Scientist: The target is an HTH LytTR-type domain-containing protein from Pedobacter, possibly just one domain: MQKIILNNELTLSFEPLGKRVRLVVSTTANELVCRKETIKNLTSFLKLEENHLFKGRLQLNKHGDIIELNIQNKPTALISSKDFEQILNNLQ

The starting nanobody is: DVQLVESGGGLVQAGGSLRLSCAASGFDTSNYILYWGRQAPGKGREWVSGINPDGSSTAYASSVKGRFTISRDNAKNTLYLQMNNLKPEDTALYYCAKPKSYDDDDPGGKIEFYWGQGTQVTVSS

Co-folded model of the target and the binder:
């Protein structure tokens, strides 16, 4: 299971789904939001210095090596694009 | 009016340390992700670090990770950047940044930022 710890309450998980990945934000007990996307499109998202992915209750905003997560319309967490890329590479 | 005023820059030898401050006014910092960015001579602006509203989540550019530490004091409306083990390539004008809006219903819309005027950091070899 490929995961990034967001804070002491939330985790971002990468669940393989064929050529897609199910990105899941969860607490210990509950799934809060998820989005599905192809590995190809996730990789393309990382190529631009400024980029945006998804609509709705989970959105990713890339600022250079920094990815901001907006969860349920709130600016909630930050991850590195390098950690994101490493997980994608491990899923292929 | 939103204002961001950076301070703490200066001239330092390679291997040295500096602590930058960003005094914010005109908004409540506790509601926003805040960022440091920098611009070296002849280059575009690049993102250095970000920190979420309560400080529990941070991220760094790969070039500074392990050397720089972002922090915030919301009671003082102040953002900080502790810079250790400085290198000549860290020489830049350093800015703090605040997003203008979180309009999550505008897909494809760009997040625009308020930027401060910057504080100069010069690292001599």
């Amino acid at each position: 299971m490929q995961k990034i710890i967001l804070n002491n309450e939330l985790t971002l998980s990468f669940e393989p789904l064929g050529k897609r990945v199910r990105l899941v934000v969860s607490t210990t007990a509950n799934e809060l939001v998820c989005r599905k996307e192809t590995i190809k499109n996730l990789t393309s998202f990382l190529k631009l210095e400024e980029n945006h992915l998804f609509k709705g209750r989970l959105q990713l905003n890339k600022h250079g090596d920094i990815i901001e997560l907006n969860i349920q319309n709130k600016p909630t967490a930050l991850i590195s694009s390098k950690d994101f890329e490493q997980i994608l590479n491990n899923l292929q | 009016d939103v204002q961001l005023v950076e301070s703490g820059g200066g001239l330092v030898q390679a291997g040295g340390s500096l602590r930058l401050s960003c005094a914010a006014s005109g908004f409540d910092t506790s509601n926003y992700i805040l960022y440091w960015g920098r611009q070296a001579p002849g280059k575009g602006r690049e993102w250095v670090s970000g920190i979420n509203p309560d400080g529990s989540s941070t991220a760094y550019a790969s070039s500074v990770k392990g050397r720089f530490t972002i922090s915030r004091d919301n009671a003082k409306n102040t953002l900080y950047l502790q810079m250790n083990n400085l290198k000549p390539e860290d020489t830049a004008l350093y800015y703090c940044a605040k997003p203008k809006s979180y309009d999550d219903d505008d897909p494809g819309g760009k997040i625009e930022f308020y930027w401060g005027q910057g504080t100069q950091v010069t690292v001599s070899s």

How does it sit?

Colleague: These structures and binding effects are computed, not measured, and may be mistaken. Numbering runs sequentially along each chain. In CDR1, Ile33 and Tyr35 cover target Leu78 and Glu68, while CDR2 lies along target residues 76 to 79. Framework Trp47 and Ser62 hydrogen-bond to target Glu50 and Asp65 respectively, and CDR3 meets target Asn61, His63 and Pro75.

Scientist: The first round swaps Pro107Glu in the binder's CDR3. How does it rank against the start?

Colleague: Below it, as predicted. Neither residue holds a lasting target contact, so the contacts don't explain it. Proline may help shape the loop.

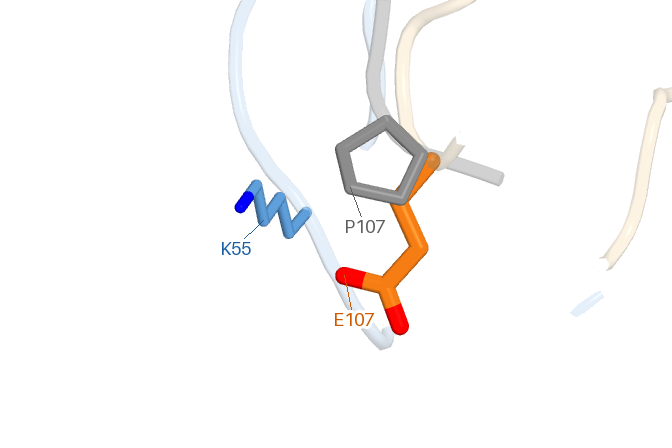
Pro107Glu near target Lys55, with the old side chain gray, the new one orange and the target blue. Only one of the repeated predictions is pictured each time, with dashes for its possible hydrogen bonds; a bond that most other predictions lack is treated as absent in the text.

Scientist: Does Tyr102Phe in CDR3 do anything to binding?

Colleague: Yes, it is predicted to weaken it. Without its hydroxyl, the ring leaves target Pro75 for Gln59, perhaps a poorer setting for a nonpolar group.

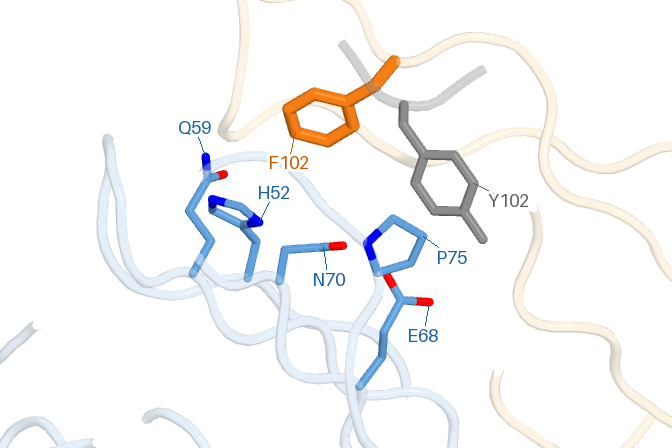
Tyr102Phe with target Gln59, Asn70 and Pro75.

Scientist: Does the Asp104Glu variant, also in CDR3, bind more tightly?

Colleague: Yes, in the predictions, and it becomes the current lead. Aspartate grazes target Asn73 and the longer glutamate has no stable partner, leaving the gain unexplained.

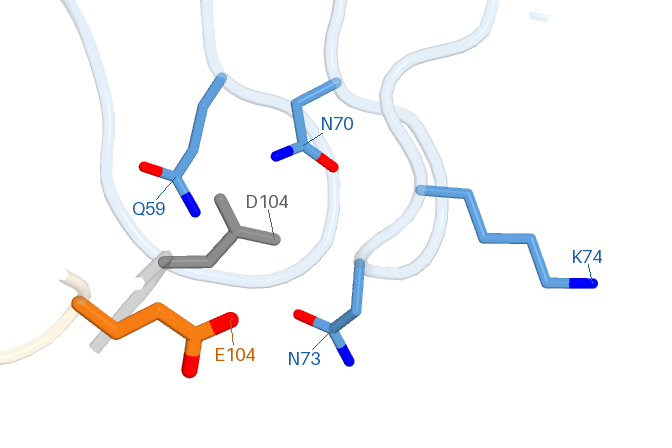
Asp104Glu with target Asn73 and Lys74.

Scientist: Where does Gly50Leu in CDR2 rank against the current lead?

Colleague: Far below in predicted binding, with no reliable placement. Glycine sits just against target Ile66 and Leu78, probably leaving no room for a bulky side chain.

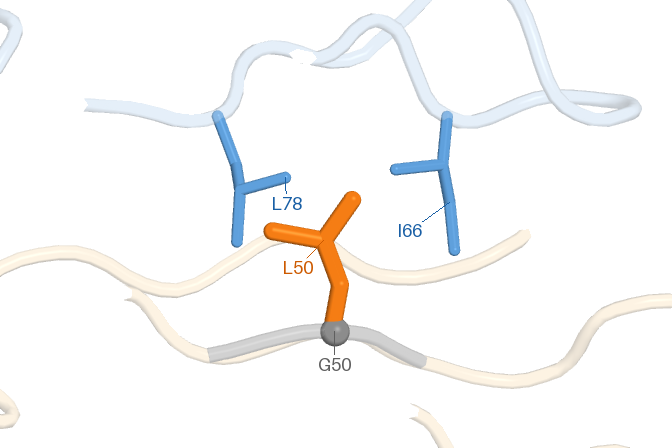
Gly50Leu laid onto the earlier pose, with target Ile66 and Leu78.

Scientist: Does Asn31Gly in CDR1 change anything?

Colleague: Not really, it is modelled as neutral and isn't kept. Asparagine has no regular partner and glycine only brushes target Pro75, suggesting a peripheral position.

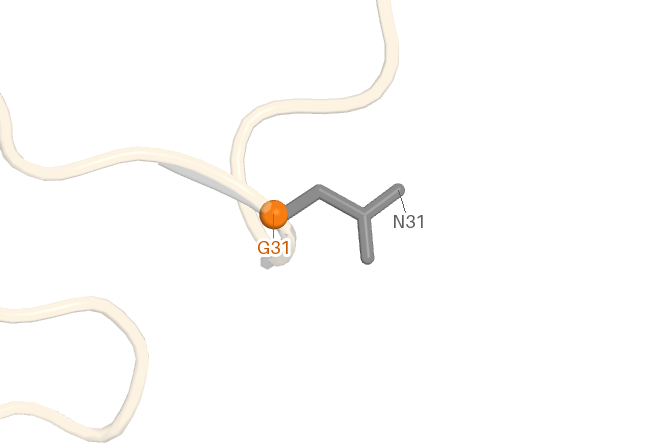
Asn31Gly, with no target residue close enough to draw.

Scientist: Is binding tighter with Tyr35Asn in CDR1?

Colleague: No, it is predicted to be far weaker. Tyrosine rests against target His63 and Ile66 and hydrogen-bonds to Glu68. Asparagine is probably too short to do both, though the variant's pose is uncertain.

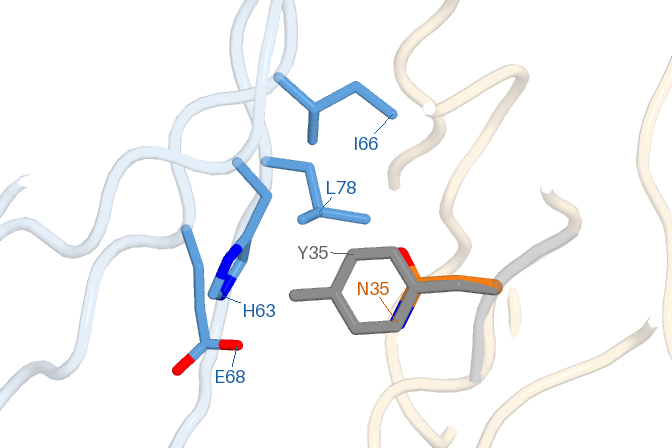
Tyr35Asn laid onto the earlier pose, with target His63, Ile66 and Glu68.

Scientist: How does Tyr35Leu rank when paired with Ser57Ile in CDR2?

Colleague: Far below the current lead, by prediction, and without a dependable pose. Leucine cannot supply the hydrogen bond to target Glu68, and isoleucine lacks the hydroxyl of serine, which bonds to the backbone of target Leu6 and Leu78. Either swap could be responsible.

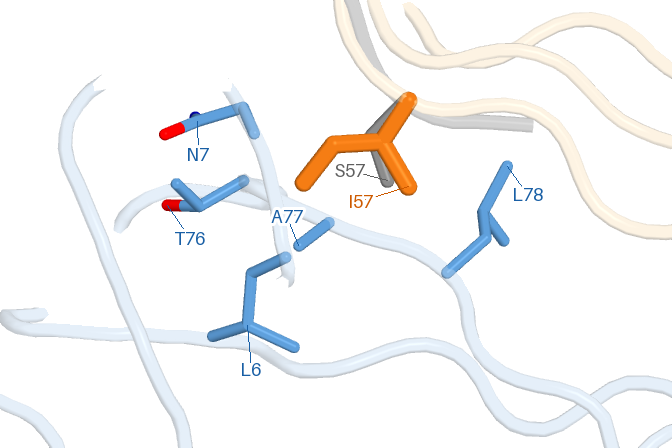
Ser57Ile laid onto the earlier pose, with target Leu6, Ala77 and Leu78.

Scientist: Do Pro99Ser and Glu104Tyr, together in CDR3, affect binding?

Colleague: Yes, they strengthen predicted binding, and both join the current lead. Binder position 99 makes no lasting contact either way. Unlike glutamate, Tyr104 lies against target Asn73 and hydrogen-bonds to its backbone, while binder Tyr102 leaves target Pro75. A ring with a polar tip plausibly suits this polar patch, but neither swap is tested alone.

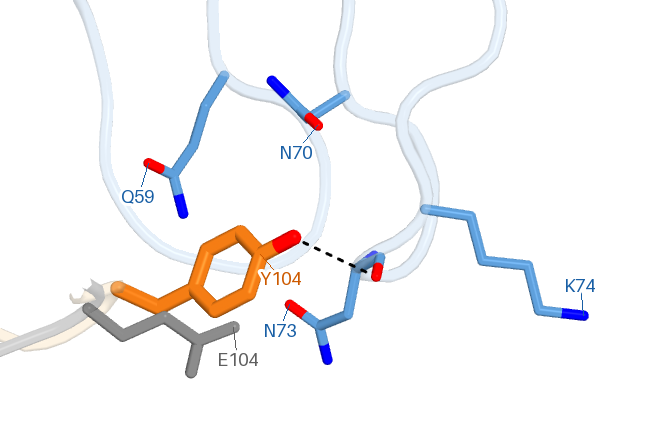
Glu104Tyr with target Gln59, Asn70 and Asn73.

Scientist: Does Ser57Tyr bind more tightly than that?

Colleague: No, it is expected to bind far less tightly. Tyrosine reaches target Leu78, Ile79, Ser80 and Asp83, but gives up serine's bonds to the target backbone. Binder Ala59 loses target Leu78 and Ile79, and binder Asn52 switches from target Thr76 to Leu6. The ring seems to disrupt CDR2's close fit.

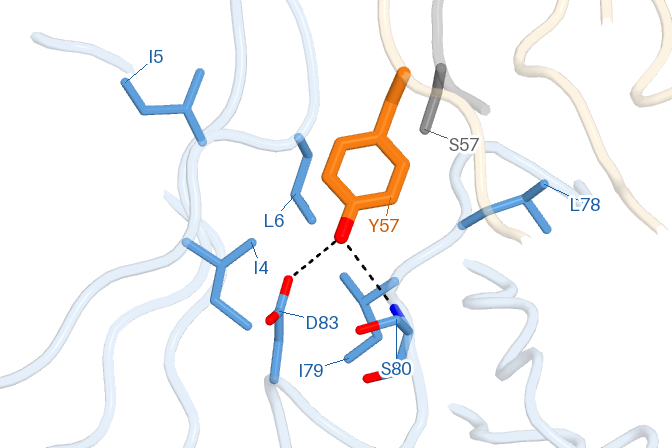
Ser57Tyr with target Leu6, Leu78, Ser80 and Asp83.

Scientist: Where does Thr58Ile in CDR2, combined with Tyr104Arg, rank?

Colleague: About level in the predictions, so neither is kept. Binder position 58 skims target Leu78 either way. Arginine loses the hold on target Asn73, and binder Lys65 loses a salt bridge to target Asp83. New packing, including binder Trp47 against target Glu50, may compensate.

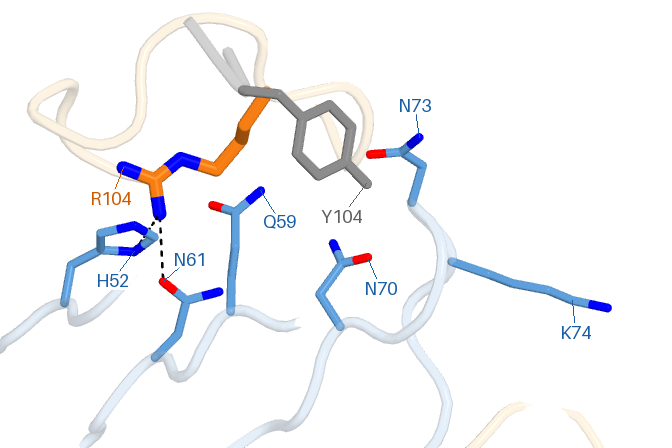
Tyr104Arg with target Gln59, Asn70 and Asn73.

Scientist: This round repeats Tyr35Asn on the current lead. Does it matter here?

Colleague: Yes, it greatly weakens modelled binding, again leaving no trustworthy pose. The altered CDR3 apparently cannot replace tyrosine's grip on target His63, Ile66 and Glu68.

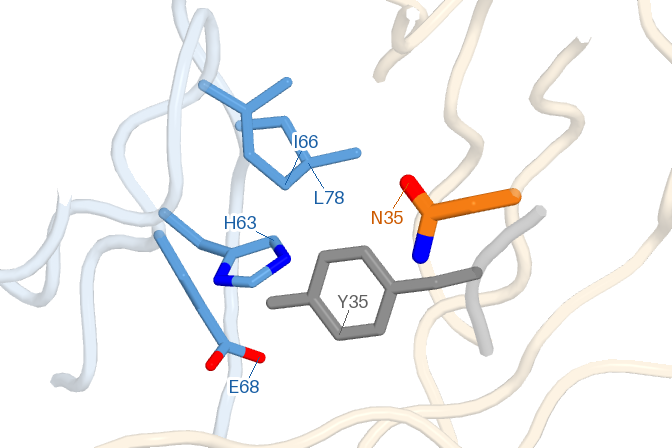
Tyr35Asn with target His63, Ile66, Glu68 and Leu78.

Scientist: Does Phe113Leu in CDR3 tighten binding?

Colleague: No, it is predicted to loosen it. Phenylalanine leans on target His63, whereas leucine finds no steady partner, and binder Pro107 also loses target Lys55. The aromatic ring probably offers reach and a flat face that leucine lacks.

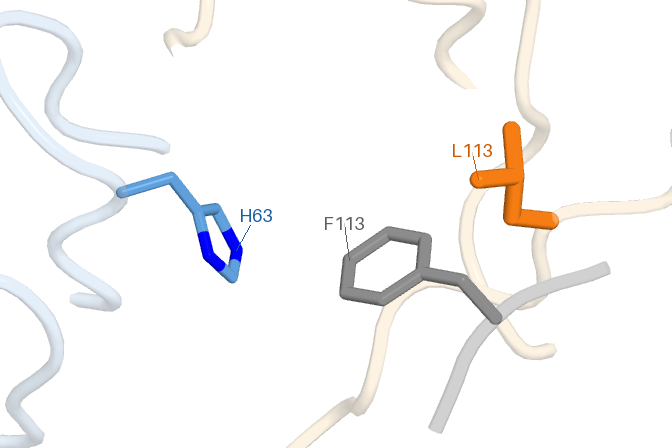
Phe113Leu with target His63.

Scientist: How do Ile33Asn in CDR1 and Ile111Leu in CDR3 rank together?

Colleague: Roughly level, as computed, and the current lead stays. Binder position 33 eases off target Glu68, Pro75 and Leu78, and position 111 eases off target Asn61. Binder Pro53 settles against target Pro75, possibly offsetting the looser packing.

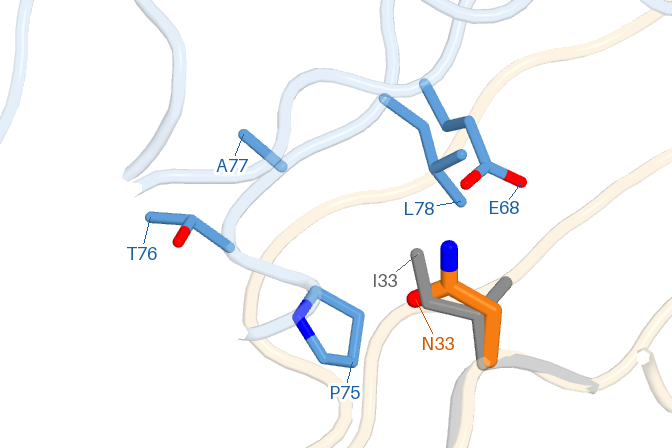
Ile33Asn with target Glu68, Pro75 and Leu78.

Scientist: Does Gly50His have any effect?

Colleague: Yes, predicted binding falls sharply, and no convincing pose emerges. Histidine and leucine differ chemically but fare alike, which points to crowding where glycine approaches target Ile66 and Leu78.

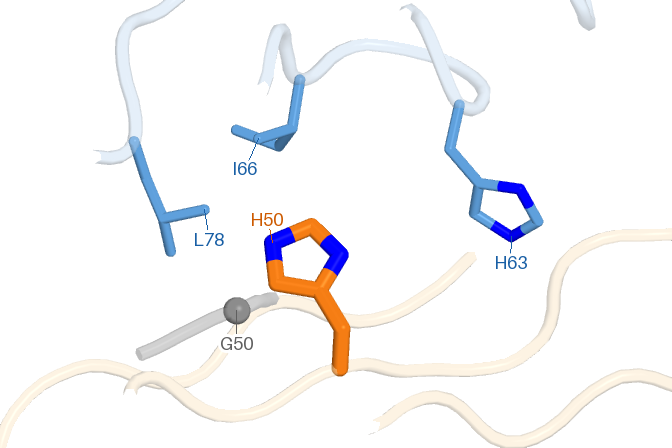
Gly50His with target His63, Ile66 and Leu78.

Scientist: Does the Gly108Pro variant, in CDR3, bind more tightly?

Colleague: Yes, it is predicted to, and becomes the current lead. Glycine has no stable contact and proline only grazes target His52. Elsewhere, binder Tyr35 gains target Leu78 and binder Lys110 gains target Glu50, although the salt bridge to target Asp83 goes. Proline may stiffen the loop in a useful shape.

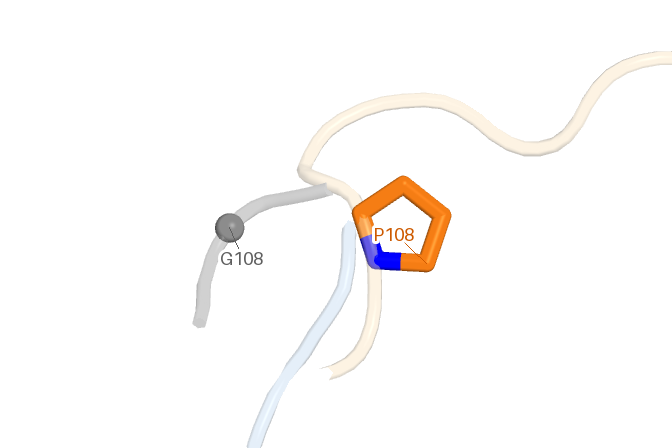
Gly108Pro, with the old binder laid onto the new pose and no target residue close enough to draw.

Scientist: Where does Ile33His with Tyr104Asp rank?

Colleague: Far below the current lead, by prediction. Histidine keeps isoleucine's partners and adds target Asn70, Thr76 and Ala77. Aspartate, though, only skims target Asn73, losing tyrosine's packing and its backbone bonds to target Gly56 and Gln59. Binder Tyr102 also loses hydrogen bonds to target Asn61 and Asn70. CDR3 appears unseated, but either swap could cause that.

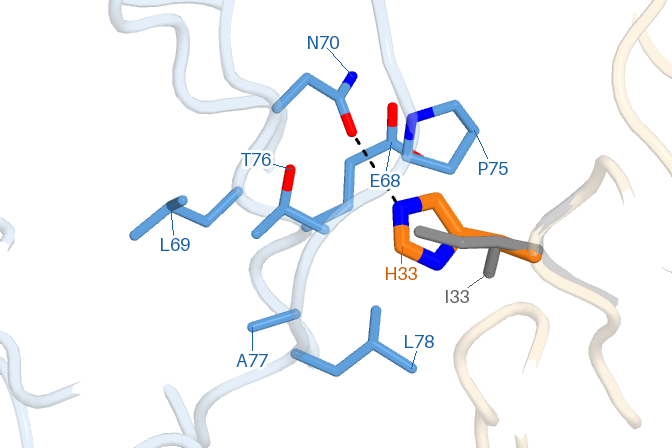
Ile33His with target Glu68, Asn70, Pro75 and Leu78.

Scientist: Does Ala59His in CDR2 do anything?

Colleague: Yes, it greatly weakens expected binding. Histidine retains alanine's contacts with target Ile66, Leu78 and Ile79, even adding a bond to the Leu78 backbone. But binder Ser57 loses target Leu6 and Ala77, and binder Asn52 trades target Thr76 for Leu6. The added bulk probably displaces its neighbours.

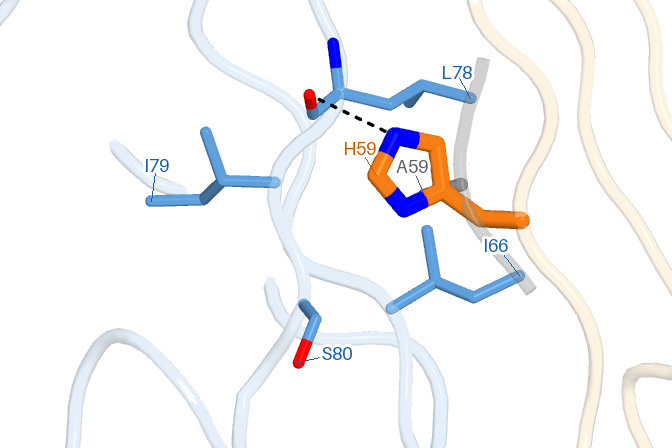
Ala59His with target Ile66, Leu78 and Ile79.

Scientist: Which design is best overall?

Colleague: The one carrying Pro99Ser, Asp104Tyr and Gly108Pro, predicted to bind far better than the start: DVQLVESGGGLVQAGGSLRLSCAASGFDTSNYILYWGRQAPGKGREWVSGINPDGSSTAYASSVKGRFTISRDNAKNTLYLQMNNLKPEDTALYYCAKSKSYDYDDPPGKIEFYWGQGTQVTVSS

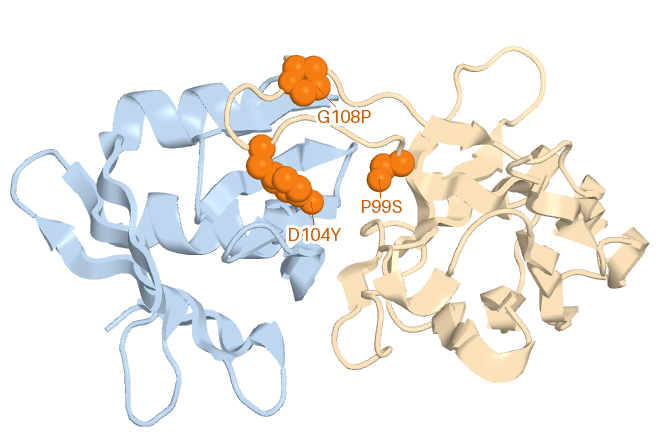
The final complex, with the target pale blue, the binder pale orange and side chains that differ from the start as orange spheres.

Scientist: So what does this target want from a binder?

Colleague: The predictions favor aromatic side chains around target His63: binder Tyr35, which also bonds to target Glu68, and binder Phe113. Along target Leu78 they favor small residues, namely binder Gly50, Ser57 and Ala59. In CDR3 they favor prolines at 107 and 108, and tyrosines at 102 and 104 facing the target's asparagines, though the case for Tyr104 rests on paired swaps and arginine does about as well in one. They argue against shrinking the aromatics at binder positions 35 and 113, or enlarging the small CDR2 residues, even when a bigger side chain adds contacts of its own.